The target is an antirestriction protein from Pseudomonas. The site on it is a mostly helical surface bordered by loops, with hydrophobic side chains lying among charged ones.

Target sequence: MIIQDQESTPVTSTIVADADRLDFFPTYFGKYFMAGENLLYVHADRFVQNYQRGYWNFYTLSNGGFFAALDTDKEQHVVIADNYCSERMSAEAAGVTLMLFVLGRLLAARIPENESDRFIDLYHKLREFALEHAEAQAILTAID

We start from this 64-residue minibinder: KGIIVNIIDQIDTLLTQNKGKWKVGFDEEKKGVKVVFTDEIDENIKARIQELYKMLAEELAKEQ

Backbone model:
């Protein structure tokens, strides 16, 4: 008999409605909201090969996490030399990857403990979604 | 306290002191969020906040 884990309810994503888009970064990043957005675009430009600015969809997760992803069906080529990563993934998987880097980068900025606890929690919530993702292997290779 | 947090604390102080004279808006050119100021904000304070955001962007660009 296989006993299923009771906390195994999948983490699901929900797209943020247009009316709520302006609140997305302030909600998750607080006073760091411009830094959060800037870091997202800096990491996209650095890691996504042939990156072109476009429309980003914003997503909330059922566990309280979040991420953003380009609104495109085009395969993204994510290259991170320091991690020996050259992975091809969907826009969604790349978005999850980039936001994990953004949260990690904020944590490296020596932010106050109460705010770092919040970003650590958000990082783990997004990582939980990443581990369940169909492209988990590519995401985990990129953030390793 | 590192330089990024110091810059953000200075911005936060100025924005808090000027509550009601700014809001979060969307920058169509950059496809991102921005701070939008009302006509009631002191021009020197507006300029200082804008300079601090420029400094923040420069610092963020230096690290991977």
């Amino acid at each position: 008999m296989i006993i299923q884990d009771q906390e195994s309810t999948p983490v699901t994503s929900t797209i943020v409605a247009d009316a709520d888009r302006l609140d997305f970064f302030p909600t998750y990043f607080g006073k760091y909201f411009m830094a959060g957005e800037n870091l997202l675009y800096v990491h996209a430009d650095r890691f996504v090969q042939n990156y072109q600015r476009g429309y980003w969809n914003f997503y909330t997760l059922s566990n309280g996490g979040f991420f953003a992803a380009l609104d495109t069906d085009k395969e993204q080529h994510v290259v991170i030399a320091d991690n020996y990563c050259s992975e091809r993934m969907s826009a969604e998987a790349a978005g999850v990857t980039l936001m994990l880097f953004v949260l990690g980068r904020l944590l490296a900025a020596r932010i106050p403990e109460n705010e770092s606890d919040r970003f650590i929690d958000l990082y783990h919530k997004l990582r939980e979604f990443a581990l369940e993702h169909a492209e988990a292997q590519a995401i985990l290779t990129a953030i390793d | 306290k590192g330089i990024i947090v110091n810059i953000i604390d200075q911005i936060d102080t100025l924005l808090t002191q000027n509550k009601g004279k700014w809001k979060v808006g969307f920058d169509e050119e950059k496809k991102g969020v921005k701070v939008v100021f009302t006509d009631e904000i002191d021009e020197n304070i507006k300029a200082r906040i804008q300079e601090l955001y420029k400094m923040l962007a420069e610092e963020l660009a230096k690290e991977q």

The binder's first helix lies against target K31, Y32, A109 and I111. Its two strands meet target L22, P26, F33, E37 and Y41, and its second helix and tail run across target M34, A35, N38 and L39 to R46 and R105. Every structure and outcome here is computed, and none has been checked by experiment. Each step is made on the running best and compared with it.

## Step 1: I8V

Binder I8, in the first helix, rests against target K31 and Y32. Would I8V be a gain or a loss for binding? A predicted gain, and it becomes the running best. Valine touches the same two residues with one carbon fewer. It may fit this loop more comfortably, but the contacts do not explain the difference.

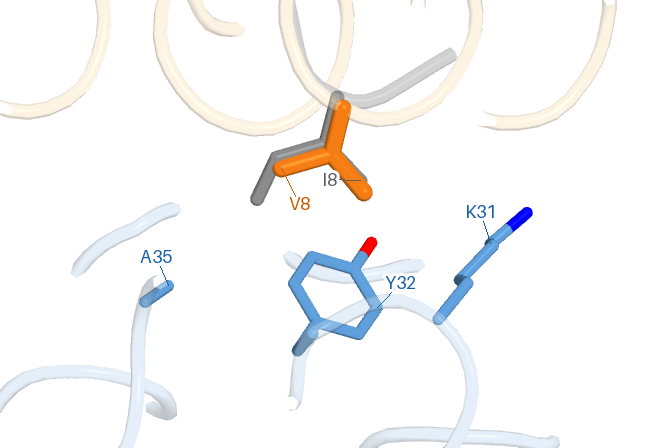
I8V, with the old side chain in gray, the new one in orange, and target K31, Y32 and A35 in blue. Dashes in these pictures mark polar contacts in a single prediction; the text goes by what most predictions agree on, which may be fewer bonds.

## Step 2: V33T

Binder V33, in the second strand, touches target F33 and E37 and makes a backbone hydrogen bond to E37. Is it true that V33T would leave binding unaffected? No, predicted binding rises, and we carry the change forward. Threonine keeps the backbone bond, lies against target F33 and M34, and adds a side-chain hydrogen bond to E37. The likely benefit is a hydroxyl for that carboxylate at almost no change in size.

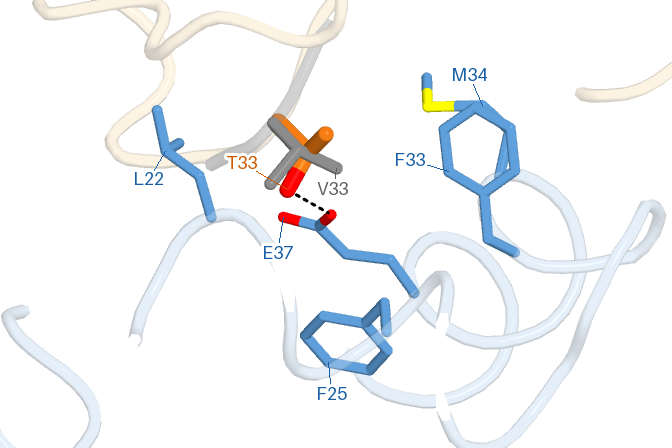
V33T among target L22, F25, F33, M34 and E37.

## Step 3: T33K+E63Y

Binder T33 hydrogen-bonds to target E37, while E63, in the binder's tail, has a salt bridge to target R105 and a backbone bond to R46. Is T33K+E63Y worth pursuing? No, it is predicted to bind far worse. Lysine reaches toward target L22 and F25 and lacks threonine's side-chain bond. Tyrosine loses the salt bridge and only grazes R46, and binder A61 also loses its backbone bond to R46. This pair alone cannot tell us how to divide the blame.

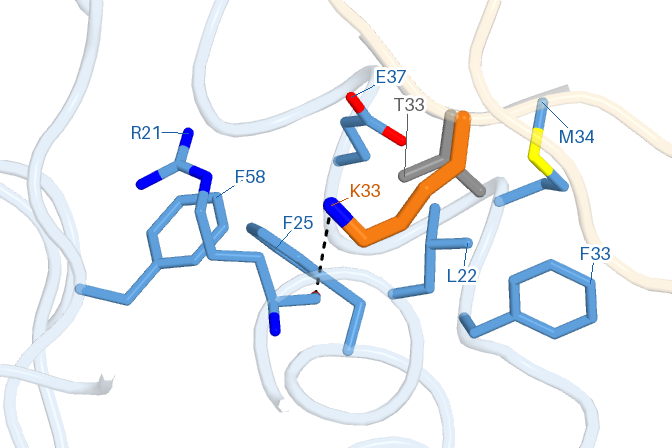
T33K with nearby target residues, including L22, F25 and E37.

## Step 4: D12N+V35I

Binder D12, in the first helix, leans on target K31, and binder V35, in the second strand, hardly reaches target F33. Consider D12N+V35I: does it raise, lower or preserve binding? It preserves predicted binding, so the running best stays. Asparagine still meets K31, and isoleucine now settles against F33. Unless the effects cancel, neither the lost charge nor the added contact seems to matter much.

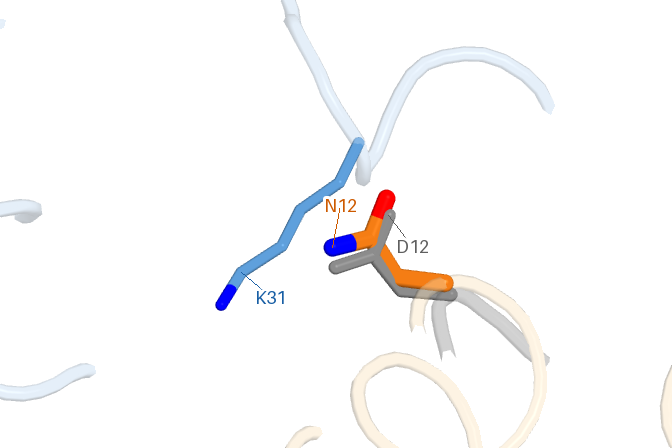
D12N beside target K31.

## Step 5: L60Y

Binder L60, in the second helix, sits against target A35, N38 and L39. Would L60Y be a gain or a loss? A large predicted loss. Tyrosine keeps A35 and L39 but gives up N38, and the bond from binder A61 to target R46 goes too. The long, rigid ring probably cannot sit between the helices as leucine does.

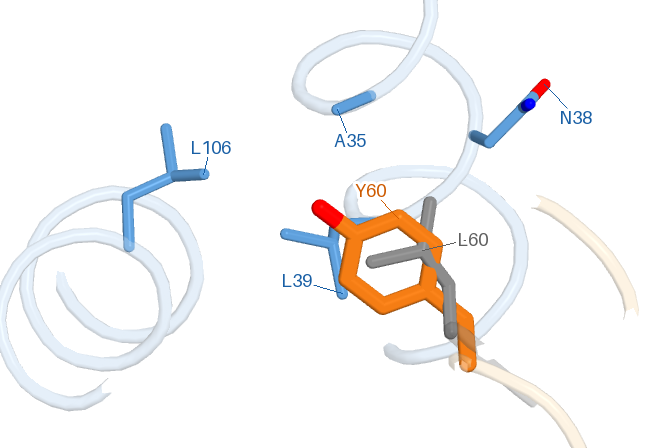
L60Y with target A35, N38, L39 and L106.

## Step 6: T33V+E63W

Binder T33 offers its hydroxyl to target E37, and binder E63 pairs with target R105. Is it true that T33V+E63W would leave binding unaffected? No, binding is expected to drop. Valine keeps the backbone bond to E37 but has no hydroxyl, and tryptophan trades the salt bridge for packing against target R105 and A108. Undoing step 2 plausibly explains the drop, though tryptophan's share is unknown.

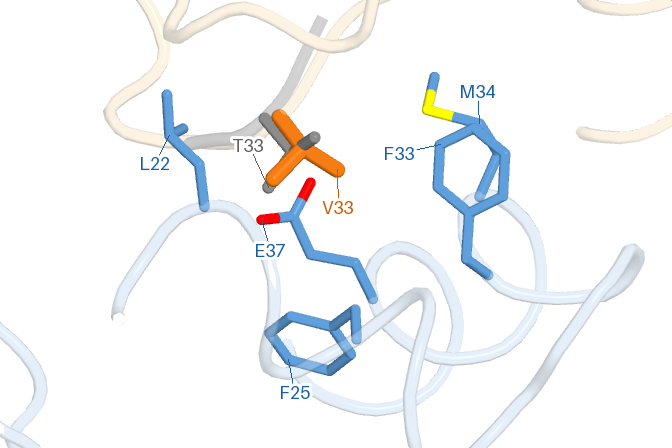
T33V near target F33, M34 and E37.

## Step 7: E63N

Now binder E63 changes alone, with its links to target R105 and R46 at stake. Is E63N worth pursuing? Not for binding, which is predicted to stay about the same, so we keep E63. Asparagine merely brushes R46, and both the salt bridge and binder A61's bond to R46 disappear. These contacts look dispensable, which points toward position 33 in steps 3 and 6, although an aromatic residue at 63 could carry its own cost.

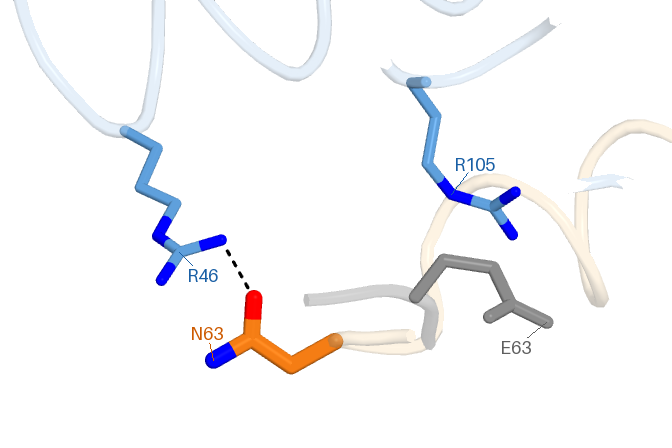
E63N with target R46 and R105.

## Step 8: D12E+T33N

Binder D12 touches target K31, and binder T33 meets target F33, M34 and E37. Does D12E+T33N raise, lower or preserve binding? It lowers predicted binding. The longer glutamate gains a salt bridge to K31, but asparagine loses F33, M34 and the side-chain bond to E37. Position 33 is the likelier culprit, suggesting that polarity without threonine's shape is not enough.

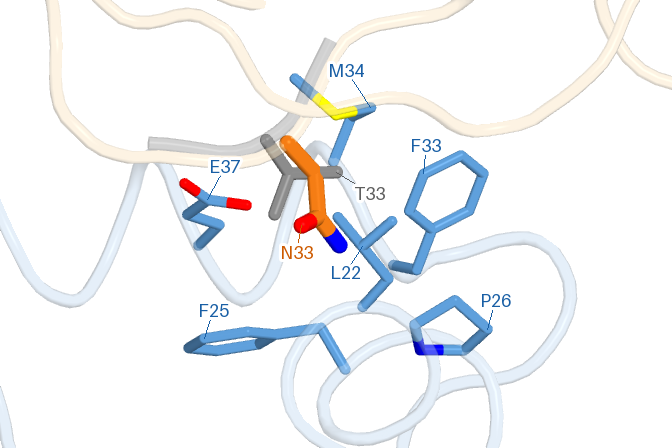
T33N among target residues including F33, M34 and E37.

## Step 9: G32H

Binder G32, in the second strand, has only faint contact with target E37 and Y41. Would G32H be a gain or a loss? Neither one, in the prediction, and glycine stays. Histidine is just as loosely engaged with those residues, so its ring apparently finds little to do. Binder V24 picks up target P26, with no evident benefit.

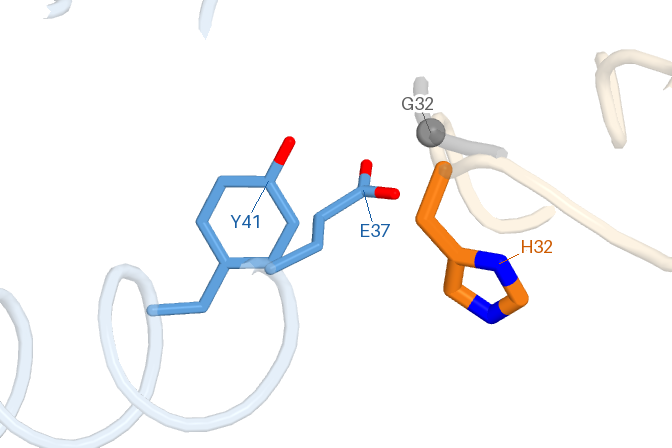
G32H beside target E37 and Y41.

## Step 10: G2W+T33Y

Binder G2, in the opening loop, skims target R110, while binder T33 lies against target F33 and M34 and bonds to E37. Would G2W+T33Y leave binding unaffected? No, computed binding drops. Yet tryptophan reaches target R105 and A109, and tyrosine spreads over target L22, F25, P26, F33 and E37, hydrogen-bonding to the backbone of R21 and F25. The side-chain bond to E37 is gone, and target R46 now meets binder Q64 instead of A61. Either bulky residue could be responsible, but more contact evidently need not mean a better design.

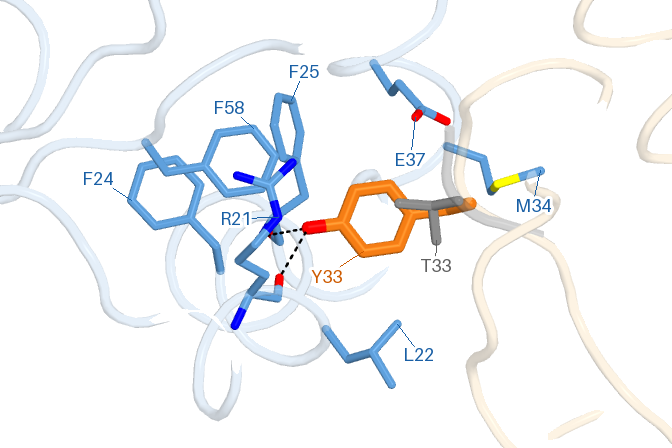
T33Y with target residues including R21, L22, F25 and E37.

## Step 11: K1E+G32M

Binder K1, at the chain's start, scarcely meets target R110, and binder G32 grazes target E37 and Y41. Is K1E+G32M worth pursuing? Not for binding, which is essentially unchanged in the prediction. Glutamate finds no steady partner, while methionine lies against target E37 and N38. Binder V24 shifts from target F33 to P26 and binder T33 loses target M34, so contacts may simply have been traded.

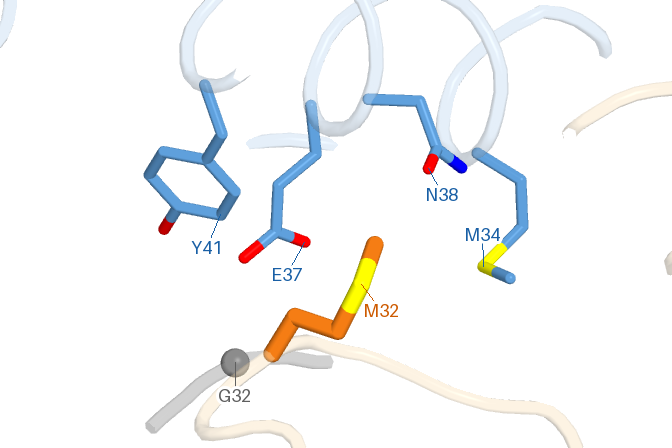
G32M with target M34, E37, N38 and Y41.

## Step 12: L56Y

Binder L56, one helical turn before L60, rests on target A35. Consider L56Y: does it raise, lower or preserve binding? It lowers predicted binding sharply. The variant cannot be placed on the target with confidence, so there are no new contacts to read. A reasonable guess is that the small alanine lets the helices approach too closely to admit a ring.

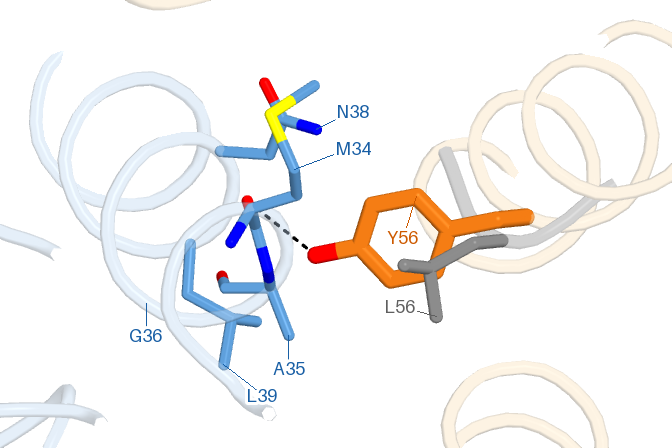
L56Y with target M34, A35, G36, N38 and L39.

## Step 13: V8I+G32R

Binder V8 touches target K31 and Y32, and binder G32 sits just within reach of target E37 and Y41. Would V8I+G32R be a gain or a loss? Neither, as modelled, and the running best stands. Isoleucine keeps valine's partners, and arginine hydrogen-bonds to target N38. Binder V24 gains target P26, while binder A61 loses its bond to target R46. Given step 1, arginine may be offsetting a cost from isoleucine, or the preference for valine may be weaker in this setting.

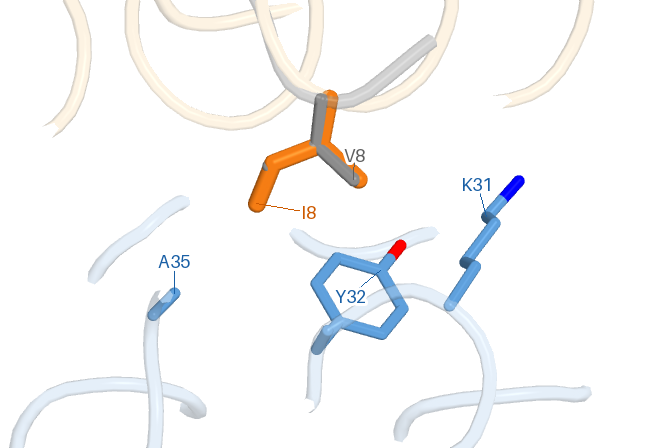
V8I beside target K31, Y32 and A35.

## Step 14: L56F

We return to binder L56 and its contact with target A35. Is it true that L56F would leave binding unaffected? No, predicted binding falls steeply. Phenylalanine reaches target A35 and N38, but binder L60 comes off A35 and binder A61 loses its bond to target R46. Since both aromatic residues fare badly here, the trouble is probably the ring's bulk more than tyrosine's hydroxyl.

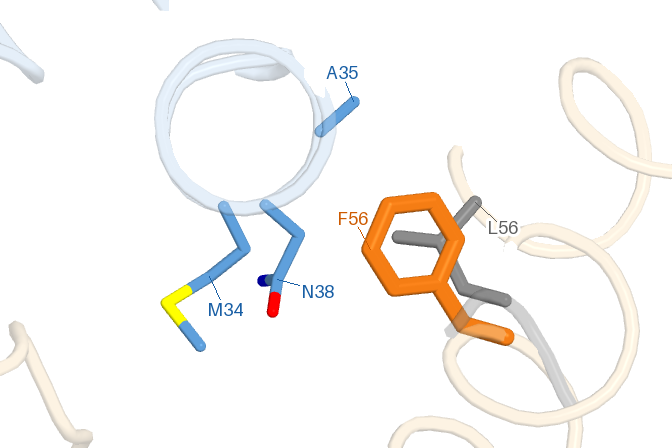
L56F with target M34, A35 and N38.

## Step 15: K30W

Binder K30, in the loop between the strands, makes glancing contact with target R53. Is K30W worth pursuing? Not for binding, which is expected to be much the same, so lysine stays. Tryptophan lies against R53 and forms a backbone hydrogen bond with it, and binder Q64 meets target R105. Perhaps contacts between these loops are too exposed to add much.

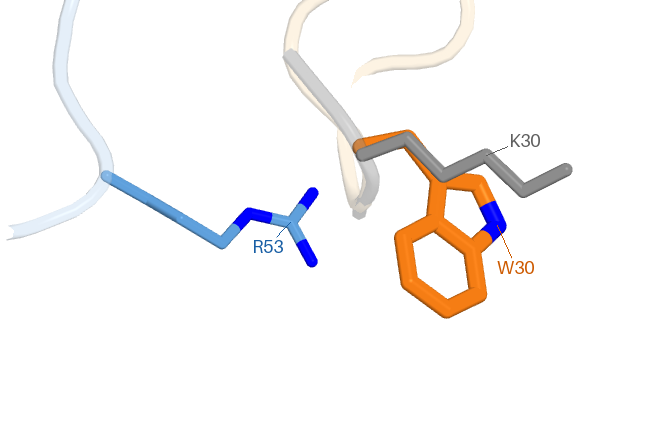
K30W beside target R53.

## Step 16: V24L+Y53Q

Binder V24, in the first strand, touches target F33, and binder Y53, in the second helix, touches target M34. Does V24L+Y53Q raise, lower or preserve binding? It raises predicted binding, and both changes join the running best. Each new residue keeps the old partner, but the surroundings shift. Binder I11 and L56 gain target M34, binder K31 meets target G54, and binder T33 leaves target F33 and M34. A larger aliphatic residue and a slimmer polar one may let the binder settle better around M34, though we cannot credit either change alone.

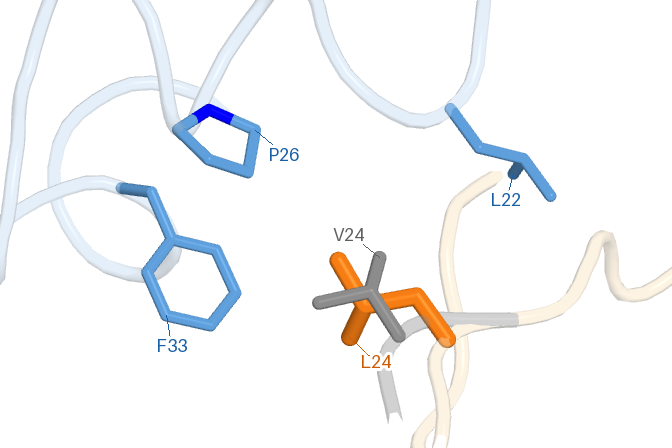
V24L with target L22, P26 and F33.

## Step 17: A61V

Binder A61, near the end of the second helix, now only brushes target V42 and R46. Would A61V be a gain or a loss? Neither one, by prediction, so alanine stays. Valine brings back the backbone hydrogen bond to R46. That bond vanishes without net cost in steps 7 and 13, so it appears to count for little.

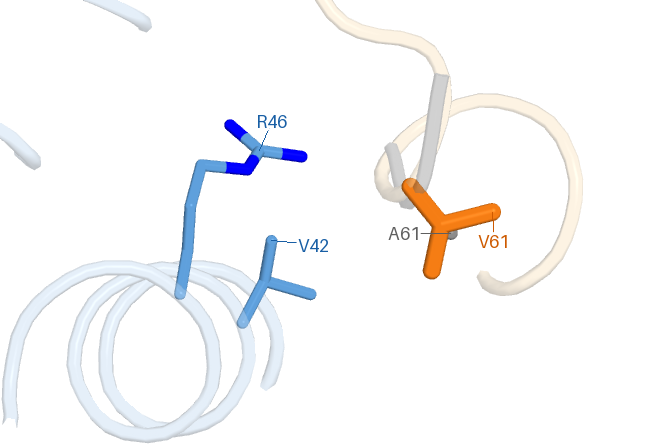
A61V beside target V42 and R46.

## What this target wants

The best design overall is the one from step 16, carrying I8V+V24L+V33T+Y53Q. It is predicted to bind far better than the start, and its interface is modelled with confidence.

Final sequence: KGIIVNIVDQIDTLLTQNKGKWKLGFDEEKKGTKVVFTDEIDENIKARIQELQKMLAEELAKEQ

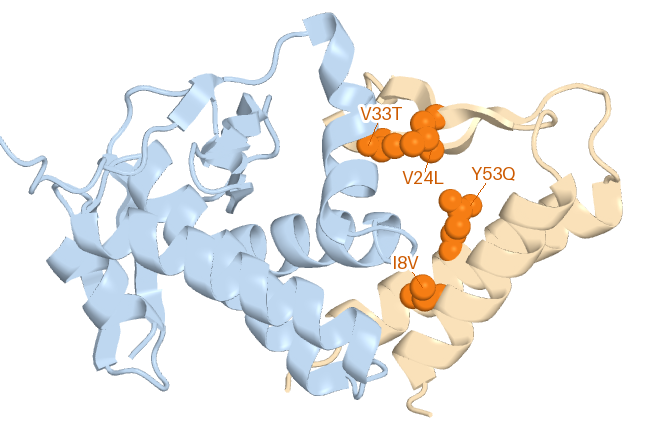
The final complex, with the target in pale blue, the binder in pale orange and the side chains that differ from the start as orange spheres.

The predictions favor a close fit around the target helix that runs through F33, M34, A35, E37, N38 and L39. Binder positions 56 and 60 do best as leucine against A35, and every aromatic replacement tried there brings a large predicted loss. At binder position 33 they favor threonine, small and able to hydrogen-bond to target E37. Variants with valine, lysine, asparagine or tyrosine there all fare worse, though only valine is compared in isolation.

Around this core, the predictions favor valine at binder position 8, against target K31 and Y32, and the pairing of leucine at 24 with glutamine at 53, against target F33 and M34. Binder I4, V5 and D9 keep their contacts with target A109, I111 and K31, but no step tests them.

Extra contacts from binder positions 30, 32, 35 and 61 bring no net predicted gain, and the salt bridge from 63 appears optional. What the predictions favor, then, is moderately sized aliphatic side chains at the core, a small hydrogen-bond donor for target E37, and no bulky rings at binder positions 33, 56 or 60.